# Changing a nanobody against serine acetyltransferase

The target is serine acetyltransferase from Curtobacterium.

Target sequence: MEIPAHVEIGSGLQVMHRGFGVVLHPRTVIGNNVTIYHGVTIGRGDVWVPEVASALGGFVIHDDAIICAGAKIICARGSLTIGEGAIVGANAVVTKSVPAGEIWAGCPARRIGTR

Starting nanobody, numbered sequentially along the chain: DVQLVESGGGLVQAGGSLRLSCAASGFSVSTANLYWGRQAPGKGREWVSGIYGPKGLTAYASSVKGRFTISRDNAKNTLYLQMNNLKPEDTALYYCVKMVEVTADTPDDPPNYGYWGQGTQVTVSS

Backbone model:
Amino acid sequence: MEIPAHVEIGSGLQVMHRGFGVVLHPRTVIGNNVTIYHGVTIGRGDVWVPEVASALGGFVIHDDAIICAGAKIICARGSLTIGEGAIVGANAVVTKSVPAGEIWAGCPARRIGTR
Amino acid sequence: DVQLVESGGGLVQAGGSLRLSCAASGFSVSTANLYWGRQAPGKGREWVSGIYGPKGLTAYASSVKGRFTISRDNAKNTLYLQMNNLKPEDTALYYCVKMVEVTADTPDDPPNYGYWGQGTQVTVSS
Repeated sequence: MEIPAHVEIGSGLQVMHRGFGVVLHPRTVIGNNVTIYHGVTIGRGDVWVPEVASALGGFVIHDDAIICAGAKIICARGSLTIGEGAIVGANAVVTKSVPAGEIWAGCPARRIGTR
Repeated sequence: DVQLVESGGGLVQAGGSLRLSCAASGFSVSTANLYWGRQAPGKGREWVSGIYGPKGLTAYASSVKGRFTISRDNAKNTLYLQMNNLKPEDTALYYCVKMVEVTADTPDDPPNYGYWGQGTQVTVSS
């Protein structure tokens, strides 16, 4: 599990399966009681752009969100938010913010329900 | 229209403090995703601190954690950066940014991905 030193994490984080294969971008903020399964990646979608020229603002994972195994949360510019209580399905490729309480799955991920 | 105007920079001795302000118009600071960045002479841009969404989750770069505090005042629609125990390496042009949140309604190639202020200079002498 790779967590950059300045990633802010709230209380009650559950990291499933010892966080095997989890990689978080440095500009990630995690709220309270978030669950992250193994194999989750939070990362840049603009990897061919030098970091100093990147338009990426950051990632926000709000309270009670669940990010299931193998999910990829990818942002090239601006900010991407996983809303309070939202669920990101296993192996989903998320390139847009997930509203609070919604369940998103697939590649590309889209809403499949509410929690 | 979105505008961001920074102020509060200046010359300060090492160990001193400054509070930067970013007056916002055209949007509410209480719900936006905002950050302070800085650029030292001859260096790339560095993200410093952010404040996110209605709950105001905050984050700090490791180089400033424990010394800088980001906050906002909804009544004045203003973002702040309180900088304590300043060091010469904190010398930079400081700017605030309103991030565009990427949602299902956001075009894949939007014309703007953020709104930037002009910046305010902070110079820390040894």

Every structure and binding outcome here comes from computation, and none has been measured.

## 1. P107D

Does the P107D candidate lose affinity for the target?

Result: No, predicted affinity is preserved. Binder Pro107, in CDR3, only grazes target Lys96, and aspartate does the same. The new negative charge forms no salt bridge, and the starting design remains the running best.

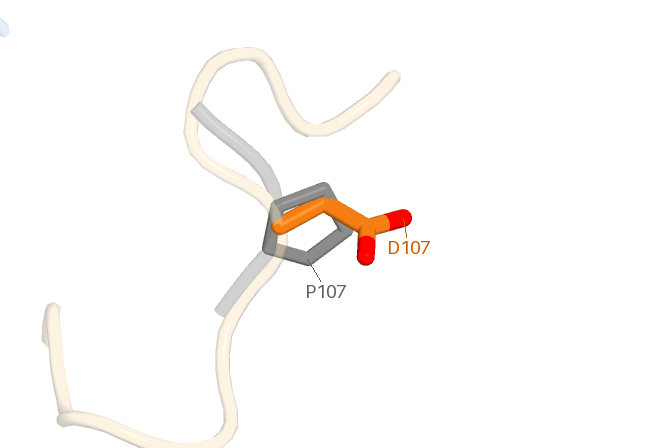
P107D, with the old side chain gray and the new one orange; target residues, blue in other close-ups, are too distant to appear. Here and below, any dashes link polar atoms that lie close in one sampled model; the discussion ignores those that don't recur across predictions.

## 2. N33L

What effect does N33L have on affinity?

Result: Predicted affinity increases. In CDR1, binder Asn33 hydrogen-bonds to target Ser79, whereas leucine rests against Thr81 on the same target strand. Other contacts shift too, with binder Glu101 also settling against target Thr81 and binder Lys55 losing its salt bridge to target Asp63. A nonpolar side chain may fit better beside threonine's methyl group. N33L is carried forward.

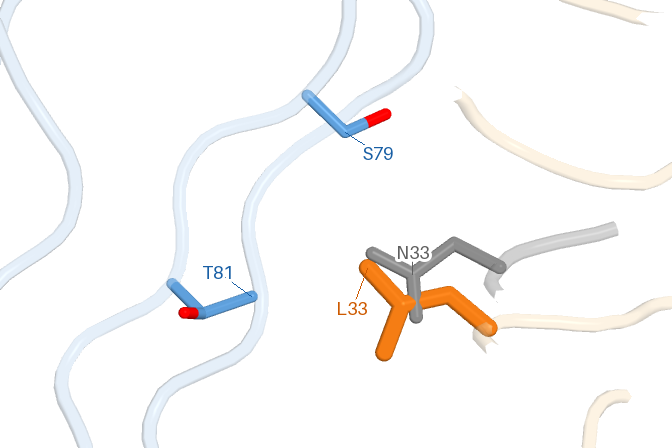
N33L, with target Ser79 and Thr81.

## 3. K55N

Does K55N make a better binder, a worse one, or an equivalent?

Result: A worse binder, as predicted. Binder Lys55, in CDR2, lies against target Glu84 and forms a salt bridge with it. The asparagine candidate cannot be placed reliably, so its contacts are unknown, but losing lysine's charge and reach is a plausible cause. Lysine stays.

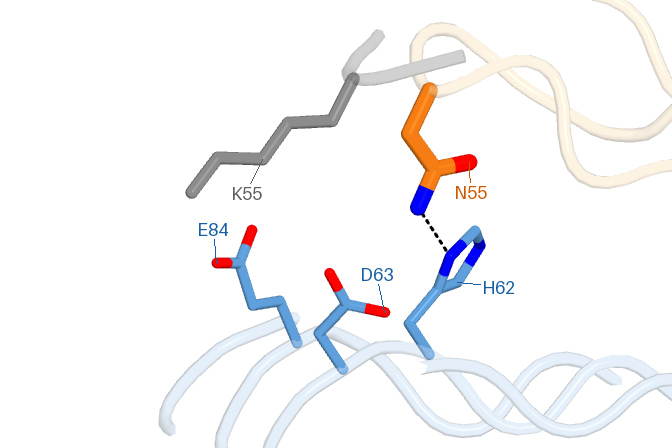
K55N, with target His62, Asp63 and Glu84.

## 4. D109N+P110D

What does D109N+P110D mean for target engagement?

Result: Engagement is predicted to weaken. In CDR3, binder residue 109 only brushes target Arg77, whether it is aspartate or asparagine. Binder Pro110 has no consistent contact, while Asp110 gains a backbone hydrogen bond with that arginine. Elsewhere, contacts rearrange, and binder Leu33 slips off target Thr81. Neither change can be blamed alone, and both are dropped.

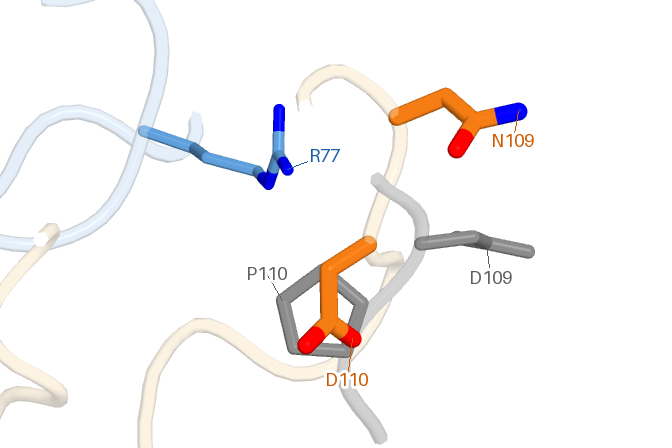
D109N+P110D, with target Arg77.

## 5. Y52M

Would Y52M strengthen the binder's grip?

Result: No, it weakens the modelled grip. Binder Tyr52, in CDR2, lies across target strand residues Val29 and Val60. Methionine keeps only the Val60 contact, and the salt bridge from binder Lys55 moves from target Glu84 to Asp63. A broad ring probably covers these valines better than a flexible chain does. Tyrosine stays.

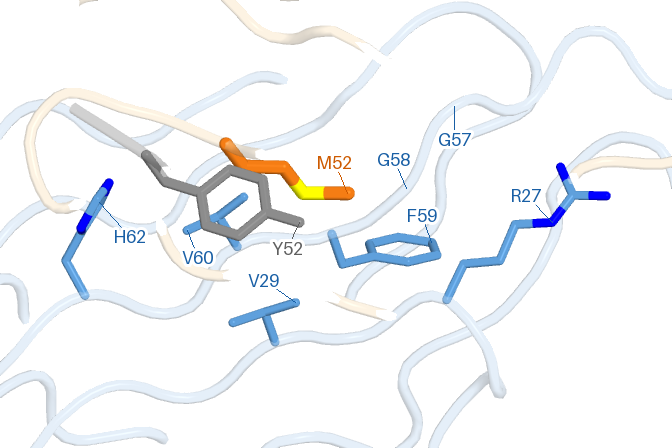
Y52M, with nearby target residues including Val29, Val60 and His62.

## 6. V102T

Does the V102T candidate lose affinity?

Result: Yes, the predicted loss is large. Binder Val102, in CDR3, nestles against target Gly78 and Lys96, and its backbone hydrogen-bonds to the backbones of target Ser79 and Ser97. With threonine, no dependable arrangement emerges. Threonine has nearly valine's shape but replaces a methyl with a hydroxyl, which suggests that this site tolerates polarity poorly. Valine stays.

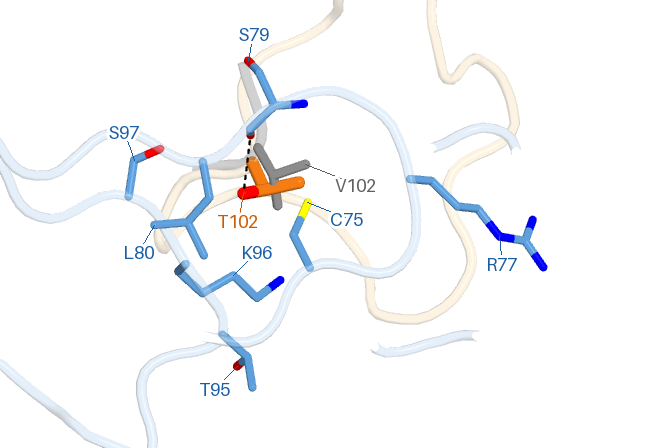
V102T, with target residues including Ser79, Leu80, Lys96 and Ser97.

## 7. Y52S

How does Y52S affect affinity?

Result: Predicted affinity decreases sharply. Serine removes the ring with which binder Tyr52 covers target Val29 and Val60, and the candidate's placement becomes uncertain. Since methionine keeps part of that contact and costs less, nonpolar coverage is probably what matters here. The running best is unchanged.

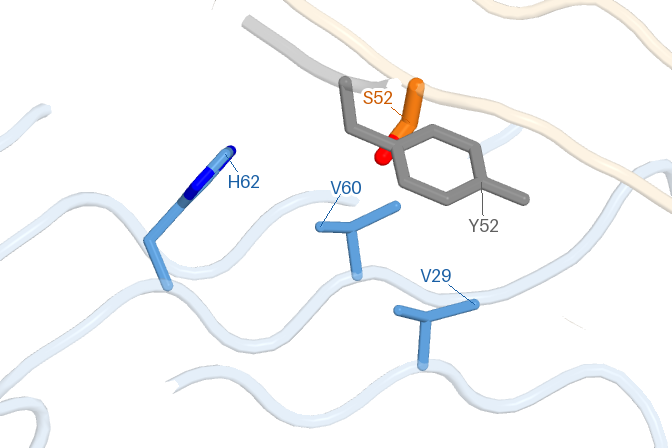
Y52S, with target Val29, Val60 and His62.

## 8. V100I

Is the V100I candidate better, worse, or equivalent?

Result: It is predicted to be a worse binder. Binder residue 100, in CDR3, makes the same main-chain hydrogen bond to target Ser79 with either side chain. Among shifts elsewhere, binder Tyr113 loses its packing against target Gly78, but the contacts offer no clear explanation. The change is dropped.

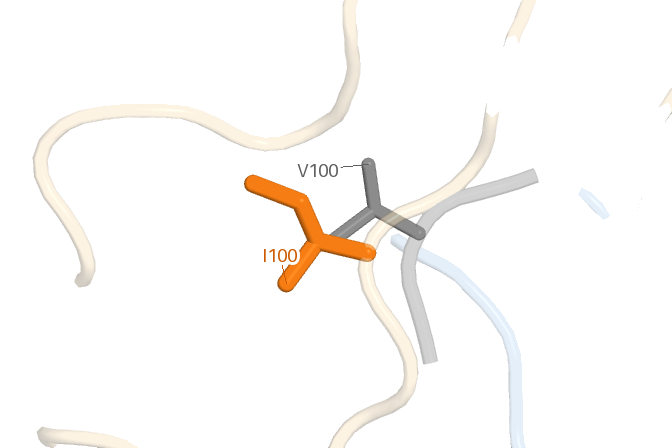
V100I, with no target residue near enough to draw.

## 9. G114L

What consequence does G114L have for engagement?

Result: Stronger engagement is expected. Binder Gly114, in CDR3, has no lasting contact, whereas leucine reaches Ala55 in a target loop. Binder Met99 shifts from target Gly58 to Gly57, while binder Leu33 and Val102 lose their packing against target Thr81 and Gly78, respectively. The new nonpolar contact may outweigh those losses. G114L joins N33L in the running best.

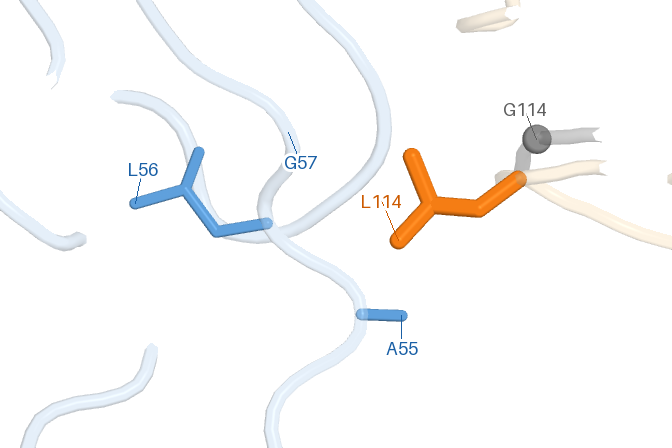
G114L, with target Ala55, Leu56 and Gly57.

## 10. E101L

Would E101L tighten the hold on the target?

Result: No, the predicted hold is far weaker. Binder Glu101, in CDR3, both packs against and hydrogen-bonds to target Thr81 and Ser97. Leucine retains only the packing against Ser97. Its side chain cannot accept hydrogen bonds from these hydroxyl-bearing residues, which probably contributes to the loss. Glutamate stays.

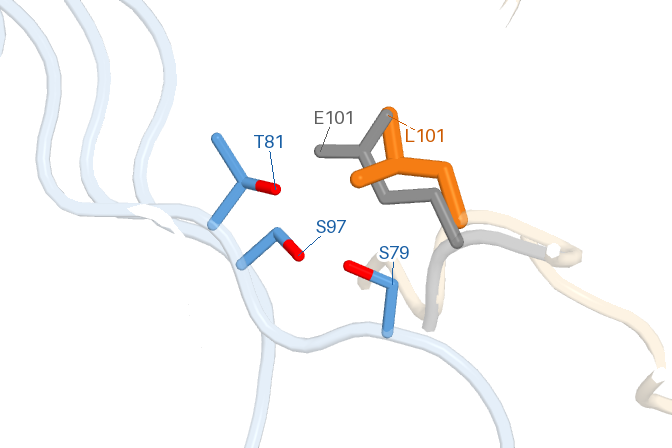
E101L, with target Ser79, Thr81 and Ser97.

## 11. V100T

Does V100T cost the binder affinity?

Result: No, computed affinity stays about the same. Binder Thr100 keeps valine's hydrogen bond to the backbone of target Ser79. That bond uses the binder's main chain, which may explain why a swap so costly at binder position 102 is tolerated here. With no clear gain, the change is not kept.

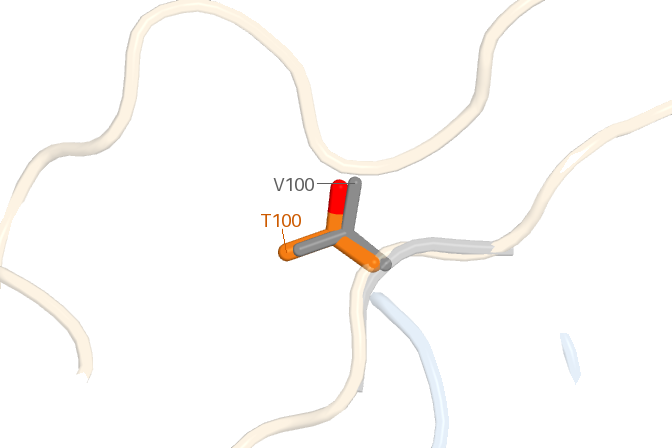
V100T, with no target residue close enough to appear.

## 12. E101T

What does E101T do to affinity?

Result: Predicted affinity falls steeply. Where binder Glu101 hydrogen-bonds to target Thr81 and Ser97, threonine merely skims them and target Ser79. Polarity alone seems insufficient: threonine can form hydrogen bonds, but it lacks glutamate's length and charge. The running best stands.

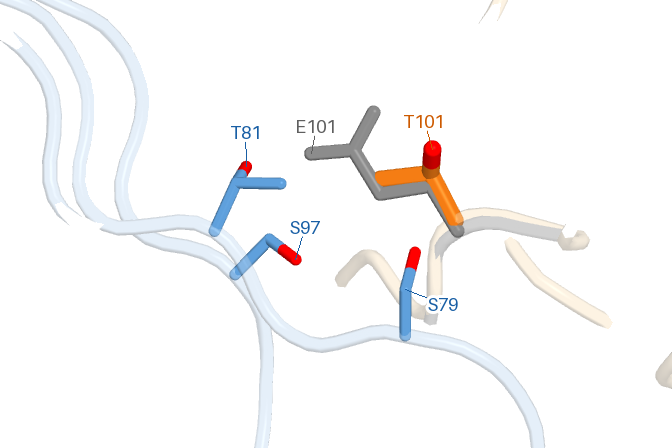
E101T, with target Ser79, Thr81 and Ser97.

## 13. E101H

Does E101H give a better, worse, or equivalent binder?

Result: A far worse binder, by prediction. This candidate has no trustworthy placement, so we cannot say what replaces the bonds from binder Glu101 to target Thr81 and Ser97. Taken with leucine and threonine, histidine suggests that the site favors a carboxylate on a long, flexible side chain. Glutamate is retained.

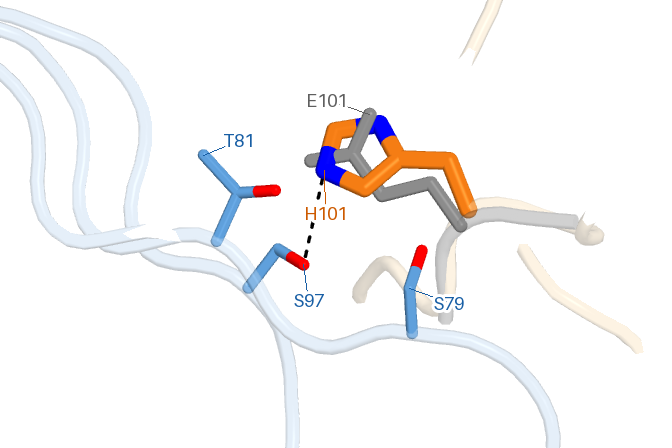
E101H, with target Ser79, Thr81 and Ser97.

## 14. V100L+L114F

How should V100L+L114F affect engagement?

Result: Engagement is predicted to strengthen. Binder Leu100 keeps the backbone bond to target Ser79. Binder Phe114 preserves leucine's contact with target Ala55 and extends to Gly57, while binder Val102 again meets target Gly78. A flat ring may sit well against such small loop residues, but neither change is tried alone, so the credit belongs to the pair. Both enter the running best.

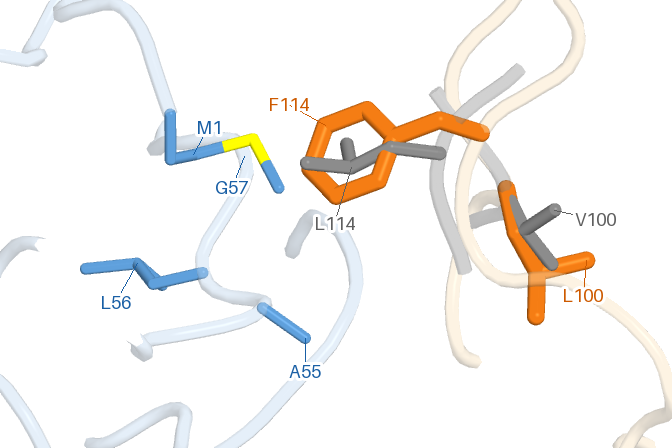
V100L+L114F, with target Met1, Ala55, Leu56 and Gly57.

## 15. L33H

Would L33H strengthen the grip on the target?

Result: No, the predicted grip weakens. In the running best, binder Leu33 makes only glancing contact with target Ser79 and Thr81. Histidine hydrogen-bonds to both and presses against target Val60 and Thr81. However, binder Glu101 loses its packing against target Thr81, as does binder Val102 against target Gly78. The added contacts may come at the expense of more valuable ones in CDR3. Leucine stays.

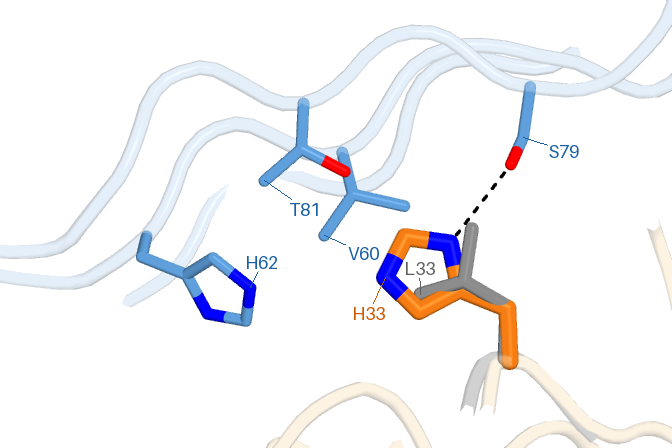
L33H, with target Val60, His62, Ser79 and Thr81.

## What does this target want from a binder?

The overall best design carries N33L+V100L+G114F relative to the start. It is predicted to bind far better, with moderate confidence in the modelled interface.

Final sequence: DVQLVESGGGLVQAGGSLRLSCAASGFSVSTALLYWGRQAPGKGREWVSGIYGPKGLTAYASSVKGRFTISRDNAKNTLYLQMNNLKPEDTALYYCVKMLEVTADTPDDPPNYFYWGQGTQVTVSS

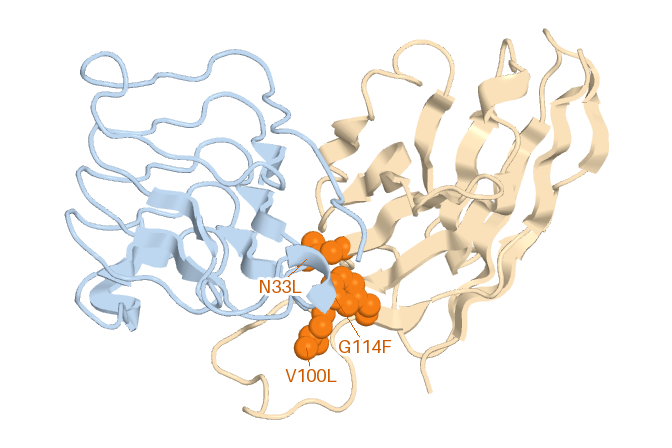
The final complex, with the target pale blue, the binder pale orange and side chains that differ from the start as orange spheres.

The predictions favor a CDR3 whose backbone pairs with target Ser79 and Ser97. Along that stretch, they favor glutamate at binder position 101, reaching target Thr81 and Ser97, and nonpolar valine at binder position 102. Binder position 100 is less clear: threonine is neutral, isoleucine is worse, and leucine appears only in a favorable pair. At binder position 114, they favor a large nonpolar side chain against target Ala55.

Outside CDR3, they favor binder Tyr52 across target Val29 and Val60, positively charged binder Lys55 beside target Glu84, and leucine over asparagine or histidine at binder position 33. Binder Leu57, Ala59, Lys65, Met99 and Tyr113 also contact the target, but their preferences are untested.

The predictions most strongly disfavor replacing the binder's Glu101 carboxylate, adding a hydroxyl at its position 102, or shrinking its Tyr52 to serine. They also caution against new hydrogen bonds that come at the cost of existing packing.